The target is a COG4315 family predicted lipoprotein from Pseudomonas, possibly a single domain of it.

Target sequence: MRLLPYLALLSLCSLSACGSAMAPATSAQTDKGPVLVDGKGMTLYTFERDKNGQSLCNGNCLQKWPALLAPDGAQPHGDWTVITRRDGALQWAYKGQPLYTWYQDSKPGETTGDNEGDVWHLARP

Starting antibody Fv, with heavy (H:) and light (L:) chains each numbered sequentially: VH: QVQLQQWGAGLLKPSETLSLTCGVYGESLSGKAWSWVRQPPGKRLEWIGEINHKGITIYHPSLKSRVTISLDMSKNQFSLNLTSVTAADTAVYFCARKDKALSWAMDPWGQGTLVTVSS VL: DIQMTQSPSFVSASVGDRVTITCRASQGISRNLAWYQQKPGKAPKLVIYAASNLHSGVPSRFSGSGSGTEFTLTISSLQPEDFATYYCQHNMFDISFGQGTKLEIK

Here is the predicted structure of the unmutated complex.
């Protein structure tokens, strides 16, 4: 008698992109306090000179500071937005700040990119 | 106290592969970045690329398709291979250590190797 | 793609003179600048790192200053061993060197 409500709930759950709980980054504790980390647990950073939803880290900068890439079709949600890089790739931004990893961090929990060149900073939740 | 010594062939024909090795004496490769820089005759220094102790490489974009930098942790050495050389690759080649304690400035440097590519 | 421009390209000076060499970056690099000395046939030697920090073993007559886009290297009283070519280098985004300043004896 209530088969339609179950099918509707299952269809809505299936169609509602239950992946909205899949944040591109999570929070982890470090010896420098809480930081955002990527899907591998690697510390994320912001670049002080990024402005207006635009990444200024390109070329050799990007080899040292890989962008936190967003998949095609990624949708903004909450504090998460998507920017288009100069090369057309999509990058996640948190609270308007594009996010990166640091190529010299070798394992989760490392924060060795903090204050690099006085312009790279830990990304905070 | 740390010294870098480099070796390899100095005379090449076009299309050959440039191969240089840098030995590090007085410390291990761990915790630093290891770089190659070249200087064409009478011109400025040009950074080629670097490798850290974990084998992660960064190359100058104009050379990326032809360059390989490698570590040998057991010999405490790192190397440069540059394929398909032309006369434009004629330069003195230097190895150098990059140190975070020096804000990634280069110190020390190897003695340099003149590589000449015949035309 | 940050360009480094040094001036002057040549300095002719006498022992005892005070010499100032400038380096300008095409974009802000904060304090991410080093100065190197190179003599003919030799590898460069680090003089100054992080714009103003004197490298160990470098004489105190050498000093560096600047931040952002403009930097200077000063030698307060030239000695015979200071005649060389001097290069600035940044390592913020790109790694590039200035074109050099040749310091010659007058």
């Amino acid at each position: 008698m209530r088969l339609l409500p179950y099918l509707a709930l299952l269809s809505l759950c299936s169609l509602s992109a239950c992946g909205s709980a899949m944040a591109p980054a999570t929070s982890a504790q470090t010896d420098k306090g809480p930081v955002l980390v990527d899907g591998k647990g690697m510390t994320l950073y912001t670049f002080e000179r990024d402005k207006n939803g635009q990444s200024l880290c390109n070329g050799n900068c990007l080899q040292k500071w890989p962008a936190l890439l967003a998949p095609d079709g990624a949708q903004p949600h909450g504090d998460w937005t998507v920017i288009t890089r100069r090369d057309g790739a999509l990058q996640w931004a948190y609270k308007g700040q594009p996010l990166y990893t640091w190529y010299q961090d070798s394992k989760p929990g490392e924060t060795t990119g903090d204050n690099e060149g006085d312009v790279w900073h830990l990304a905070r939740p | 106290q740390v010294q870098l010594q480099q070796w390899g062939a100095g005379l090449l024909k076009p299309s050959e592969t440039l191969s240089l090795t840098c030995g590090v004496y007085g410390e291990s490769l761990s915790g630093k970045a290891w770089s190659w820089v070249r200087q064409p005759p009478g011109k400025r220094l040009e950074w080629i690329g670097e490798i850290n102790h974990k084998g992660i490489t960064i190359y100058h974009p104009s050379l990326k398709s032809r360059v390989t930098i490698s570590l040998d942790m057991s010999k405490n050495q790192f190397s440069l291979n540059l394929t398909s050389v032309t006369a434009a690759d004629t330069a003195v080649y230097f190895c150098a250590r990059k140190d975070k304690a020096l804000s990634w400035a280069m110190d020390p440097w190897g003695q340099g190797t003149l590589v000449t590519v015949s035309s | 793609d940050i360009q480094m421009t040094q001036s002057p390209s040549f300095v002719s000076a006498s022992v005892g003179d005070r010499v100032t060499i400038t380096c300008r970056a095409s974009q802000g690099i904060s304090r991410n600048l080093a100065w190197y000395q190179q003599k003919p046939g030799k590898a460069p030697k680090l003089v100054i790192y992080a714009a103003s920090n004197l490298h160990s073993g470098v004489p105190s007559r050498f000093s560096g200053s600047g931040s952002g886009t403009e930097f200077t290297l000063t030698i307060s009283s030239l000695q015979p061993e200071d005649f060389a070519t001097y290069y600035c280098q940044h390592n913020m985004f790109d790694i590039s060197f200035g074109q050099g300043t040749k310091l010659e004896i007058k």

Every structure and every statement about binding here comes from computation, not measurement.

The first mutant is H:A33V/L:S30T. H:Ala33 in CDR-H1 has no steady target contact, and L:Ser30 in CDR-L1 grazes the target's loop residues Gly117 and Asp118. The pair is predicted to improve binding and becomes the parent sequence. L:Thr30 hydrogen-bonds to the Gly117 backbone and to Asp118, against which it also packs, while H:Val33 only brushes the target's Tyr103 and Gln104. Threonine's methyl group may help hold its hydroxyl in place, though either change could contribute.

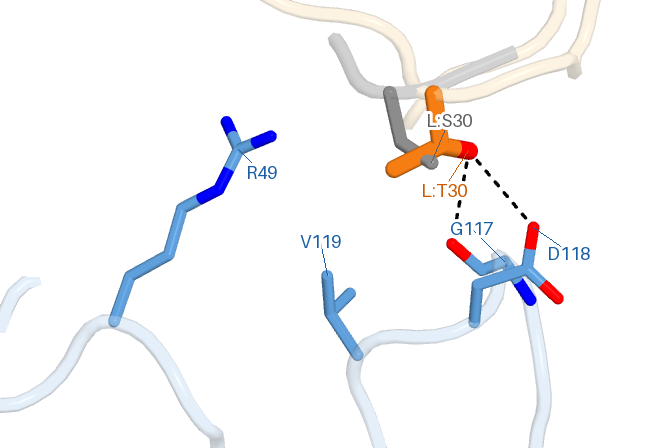
L:S30T near target Gly117 and Asp118, with the old side chain gray, the new one orange and target residues blue. These views use one predicted model apiece and draw its polar contacts as dashes; the text follows the consensus of the predictions, so the two can differ.

H:I56L/H:I58M alters CDR-H2, where H:Ile56 rests on the target's Tyr103 and H:Ile58 on its helical Asn60, Gln63 and Lys64. This is predicted to impair binding, so the parent sequence stays. H:Leu56 still meets Tyr103, but H:Met58 trades Asn60 for Tyr103, and the salt bridge from H:Glu50 to Lys64 disappears. Compact, β-branched side chains may fit here better.

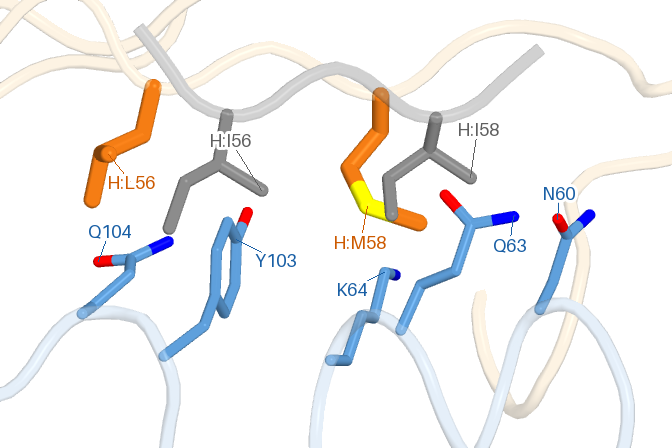
H:I56L and H:I58M with target Asn60, Gln63, Lys64 and Tyr103.

In H:E50D/L:N32H, the changes fall on the CDR-H2 glutamate paired with the target's Lys64 and a CDR-L1 asparagine that packs against its Gly117 and hydrogen-bonds to that backbone. The mutant is predicted to impair binding severely and is dropped. L:His32 keeps both contacts, but H:Asp50 makes no steady ones, and L:Thr30 loses its hydrogen bonds. Aspartate may be too short to pair its charge, or histidine may crowd the loop.

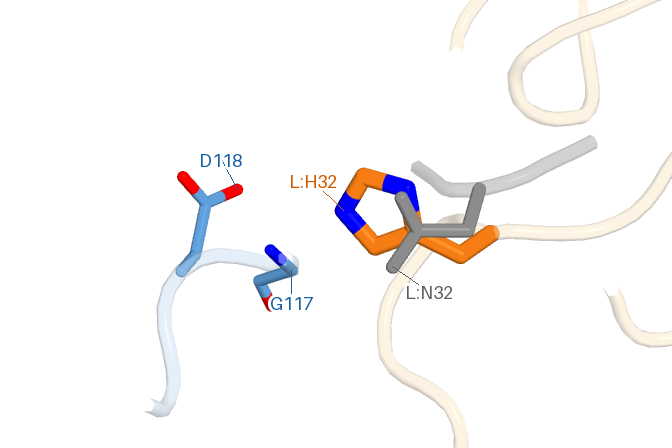
L:N32H beside target Gly117 and Asp118.

L:T30S/L:N32L replaces both CDR-L1 residues that hydrogen-bond to the target's Gly117–Asp118 stretch. It is predicted to impair binding and is not kept. L:Ser30 merely skims the target's Arg49 and Gly117, and L:Leu32 packs on Gly117 without a hydrogen bond. Exposed backbone probably prefers a polar partner.

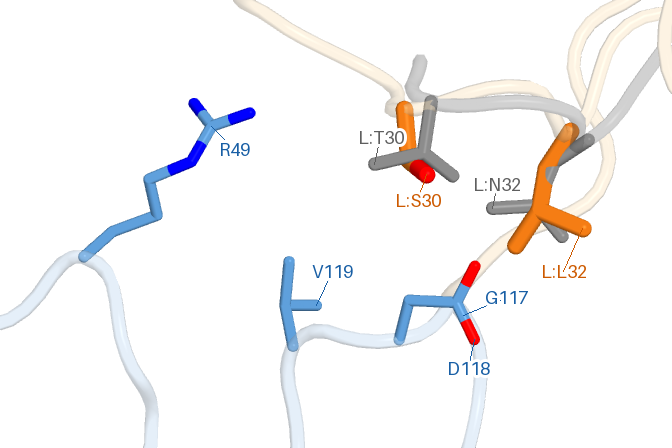
L:T30S and L:N32L with target Arg49, Gly117 and Asp118.

Next comes H:I58D/L:N91F. H:Ile58 lies against the target's Asn60, Gln63 and Lys64, while L:Asn91 in CDR-L3 hardly reaches Lys64. These changes are predicted to impair binding greatly and are discarded. The complex cannot be modelled with confidence, so new contacts are unknown. A charge at a packing position or a bulky ring in a tight space could be responsible.

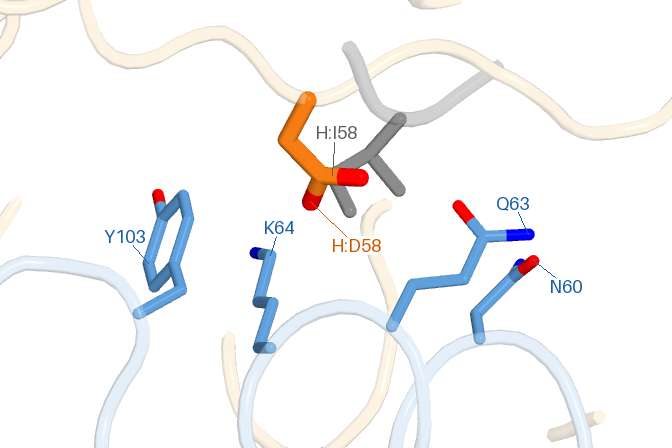
H:I58D with target Asn60, Gln63, Lys64 and Tyr103.

H:Y59L/L:T30N changes a CDR-H2 tyrosine whose backbone hydrogen-bonds to the target's Asn60, along with the threonine at its Gly117 and Asp118. Predicted binding is about the same, and the parent sequence stands. H:Leu59 has only a faint contact with Asn60, while L:Asn30 switches to a hydrogen bond with the target's Arg49. The threonine's contacts therefore seem replaceable.

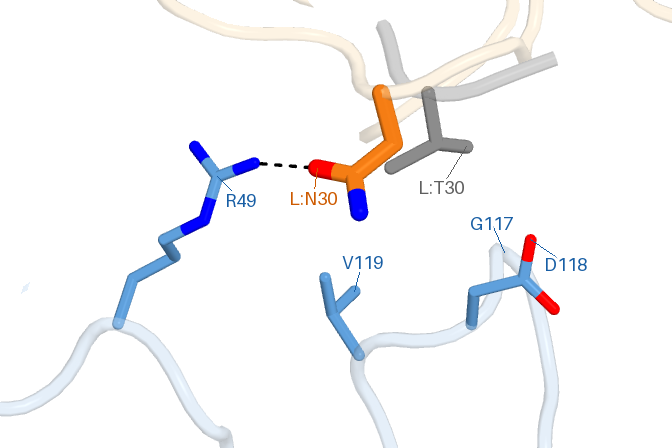
L:T30N among target Arg49, Gly117 and Asp118.

L:R31H/L:N91R involves residues with little contact: L:Arg31 in CDR-L1 brushes the target's Asp118, and L:Asn91 its Lys64. The combination is predicted to impair binding and is set aside. L:His31 remains marginal, and L:Arg91 forms a salt bridge with the target's Glu116. However, L:Thr30 lets go of Asp118, and H:Lys100 in CDR-H3 loses its hydrogen bond to the target's Thr112 backbone. The long arginine may disturb its neighbours more than its salt bridge repays.

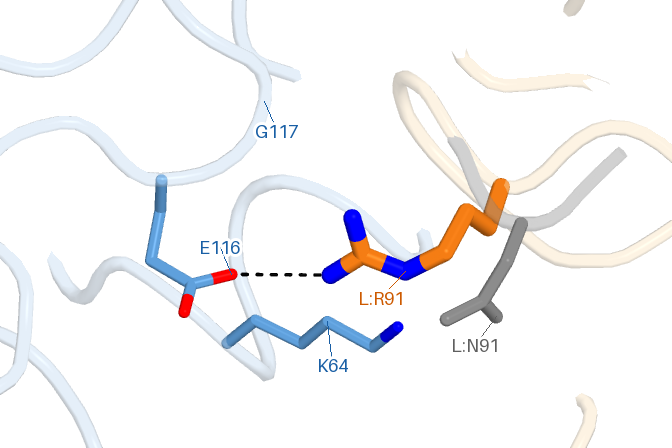
L:N91R with target Lys64, Glu116 and Gly117.

With H:Y59N/H:K98D, the old contacts are the backbone bond from H:Tyr59 to the target's Asn60 and a close approach of H:Lys98, in CDR-H3, to the like-charged target Lys64. This mutant is predicted to impair binding sharply and is not retained. The H:Asn59 backbone bonds to the target's Gln63 instead, H:Asp98 finds no steady partner, and L:Thr30 loses Asp118. These shifts hardly explain so large a drop; perhaps the lysine supports the antibody's own loops.

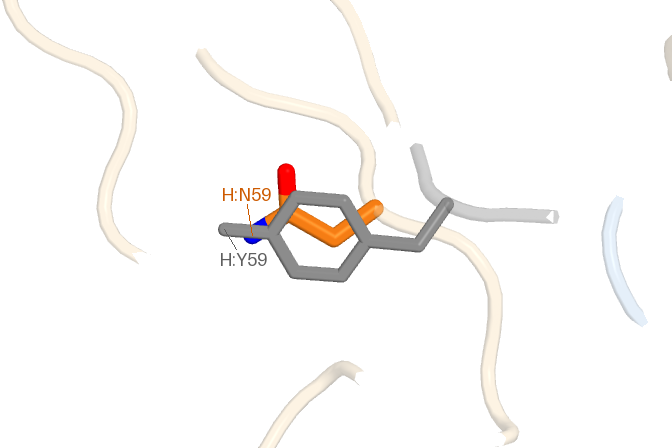
H:Y59N, with no target residue near enough to be drawn.

L:M92F/L:F93H lies in CDR-L3. L:Met92 packs against the target's Val119, while L:Phe93 contacts its Phe47 and Cys61 and makes a backbone hydrogen bond to its Lys64. Together the changes are predicted to improve binding, giving a new parent sequence. L:Phe92 covers the target's Arg49 as well as Val119. L:His93 keeps the old contacts and adds packing and a hydrogen bond with the target's Trp120. Histidine plausibly suits this aromatic patch by offering a flat ring with polar nitrogens, though its share of the gain is not isolated.

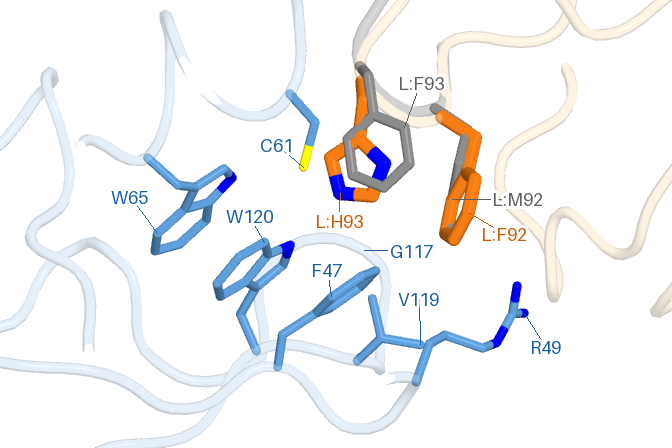
L:M92F and L:F93H with target Phe47, Arg49, Cys61, Val119 and Trp120.

L:G28Y/L:H93N replaces that histidine and a CDR-L1 glycine whose backbone bonds to the target's Arg49. It is predicted to impair binding heavily, and the parent sequence is unchanged. L:Tyr28 preserves the backbone bond. L:Asn93 still touches Cys61 and hydrogen-bonds to Trp120, but loses the packing on Phe47 and Trp120 and the bond to Lys64. The ring probably matters, although the tyrosine may also carry a cost.

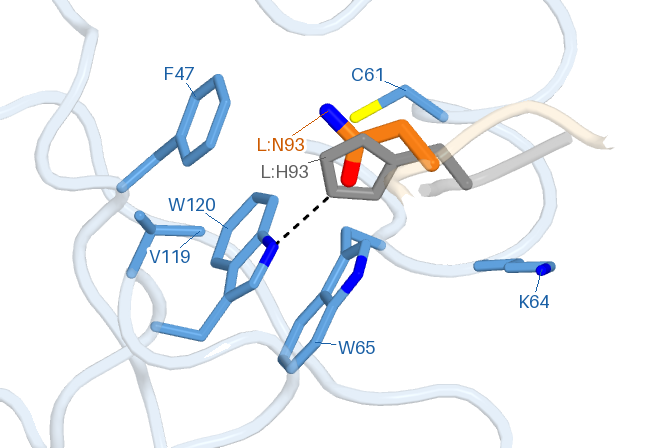
L:H93N with target Phe47, Cys61, Lys64 and Trp120.

H:E50I/L:D94L removes two acids: H:Glu50, paired with the target's Lys64, and L:Asp94 in CDR-L3, hydrogen-bonded to its Asn60. The swap is predicted to impair binding by a wide margin and goes no further. H:Ile50 just reaches the target's Tyr103, L:Leu94 packs on Asn60 and Lys64, and L:His93 loses its hydrogen bond to Trp120. Hydrophobic replacements may leave the lysine's charge poorly accommodated.

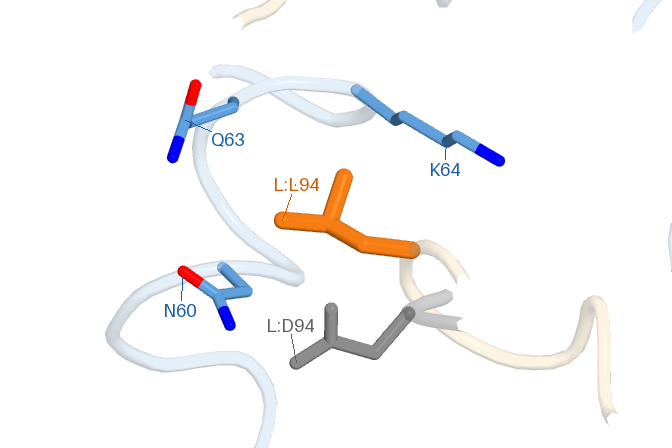
L:D94L with target Asn60, Gln63 and Lys64.

In H:I58V/L:G28I, the outgoing isoleucine touches the target's Asn60, Gln63, Lys64 and Tyr103, and the glycine's backbone bonds to its Arg49. Binding is predicted to stay roughly level, so neither change is adopted. H:Val58 keeps Asn60 and Lys64, and L:Ile28 adds packing on Arg49. Nearby, H:Asn52 and H:His53 gain hydrogen bonds to the target's Tyr103 backbone and Ser106, respectively. Gains and losses may cancel.

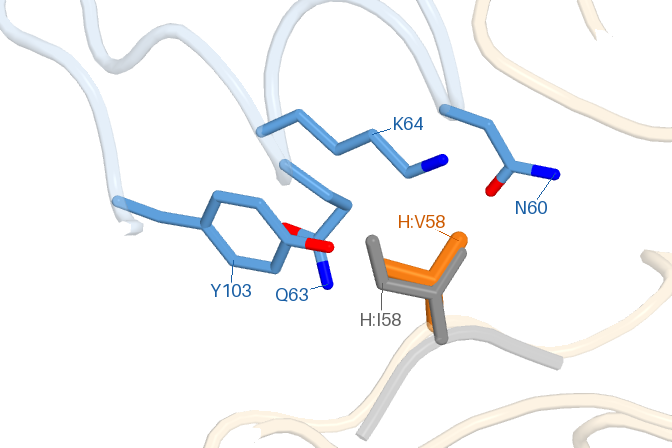
H:I58V with target Asn60, Gln63, Lys64 and Tyr103.

L:G28A/L:I29K changes the same glycine and its neighbour L:Ile29, which scarcely touches the target's Arg49. The mutant is predicted to impair binding drastically and is abandoned. Both new residues bond to Arg49 through their backbones, but L:Thr30 and L:Asn32 lose their hydrogen bonds to the target's Gly117. Position 29 usually anchors CDR-L1 in the antibody core, so a lysine there probably distorts the loop.

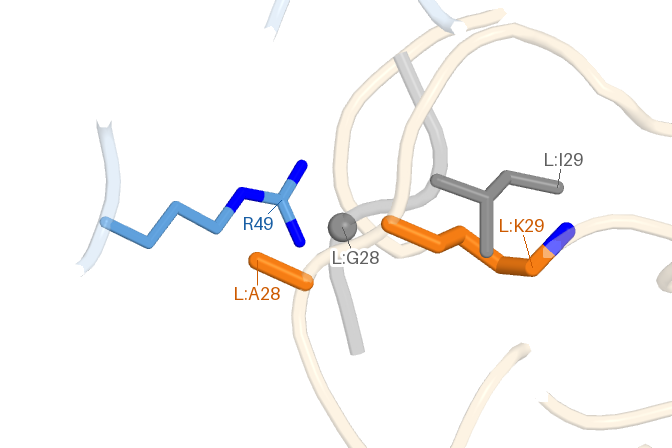
L:G28A and L:I29K beside target Arg49.

H:E50S/H:I58V shortens the glutamate paired with the target's Lys64 and the isoleucine lying across its helix and Tyr103. This is predicted to improve binding, and both changes are kept. H:Ser50 has no steady contact, and H:Val58 packs on Asn60, Gln63 and Lys64. H:Asn52 and H:His53 again gain their hydrogen bonds, and the H:Thr57 backbone bonds to Gln63. The salt bridge is evidently dispensable. Since valine gave no net gain alongside L:G28I, the small, neutral serine may be helping CDR-H2 settle, but it is not tested alone.

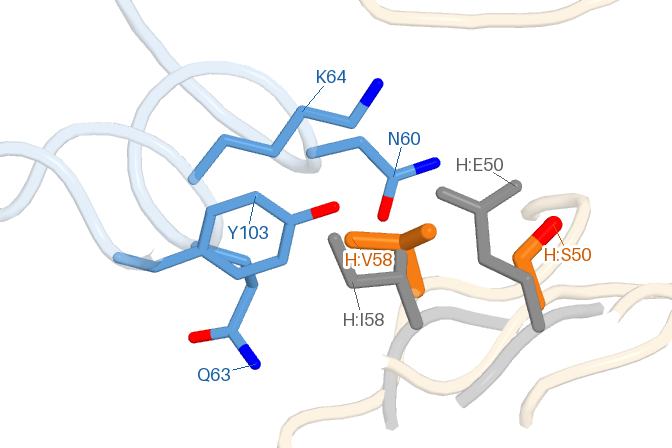
H:E50S and H:I58V with target Asn60, Gln63, Lys64 and Tyr103.

The best design combines H:A33V/H:E50S/H:I58V with L:S30T/L:M92F/L:F93H. It has a confidently modelled interface and is predicted to bind far better than the starting antibody.

Final sequence: VH: QVQLQQWGAGLLKPSETLSLTCGVYGESLSGKVWSWVRQPPGKRLEWIGSINHKGITVYHPSLKSRVTISLDMSKNQFSLNLTSVTAADTAVYFCARKDKALSWAMDPWGQGTLVTVSS VL: DIQMTQSPSFVSASVGDRVTITCRASQGITRNLAWYQQKPGKAPKLVIYAASNLHSGVPSRFSGSGSGTEFTLTISSLQPEDFATYYCQHNFHDISFGQGTKLEIK

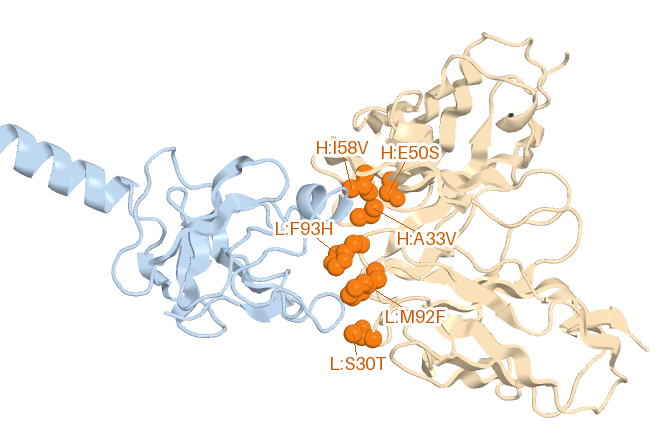
The final complex, with the target pale blue, the antibody pale orange and side chains that differ from the start as orange spheres.

The predictions favor rings at L:92 and L:93, with phenylalanine over the target's Arg49 and Val119 and histidine against its Phe47, Cys61 and Trp120. They favor modest polar side chains at L:30 and L:32 for the Gly117–Asp118 loop. Along the target's helix, the preferred set is a compact β-branched residue at H:58, serine at H:50 and aspartate at L:94. H:Asn52, H:His53, H:Lys54 and H:Ile56 cover the target's loop from Tyr103 to Ser106, while H:Lys100 and H:Trp104 hold its Glu116; of these, only H:56 was varied.

The predictions disfavor mutants with bulk at L:91, lysine at L:29, no ring at L:93, aspartate at H:50, H:58 or H:98, or hydrophobic residues at both H:50 and L:94. Each warning comes from paired changes, so the individual costs remain uncertain.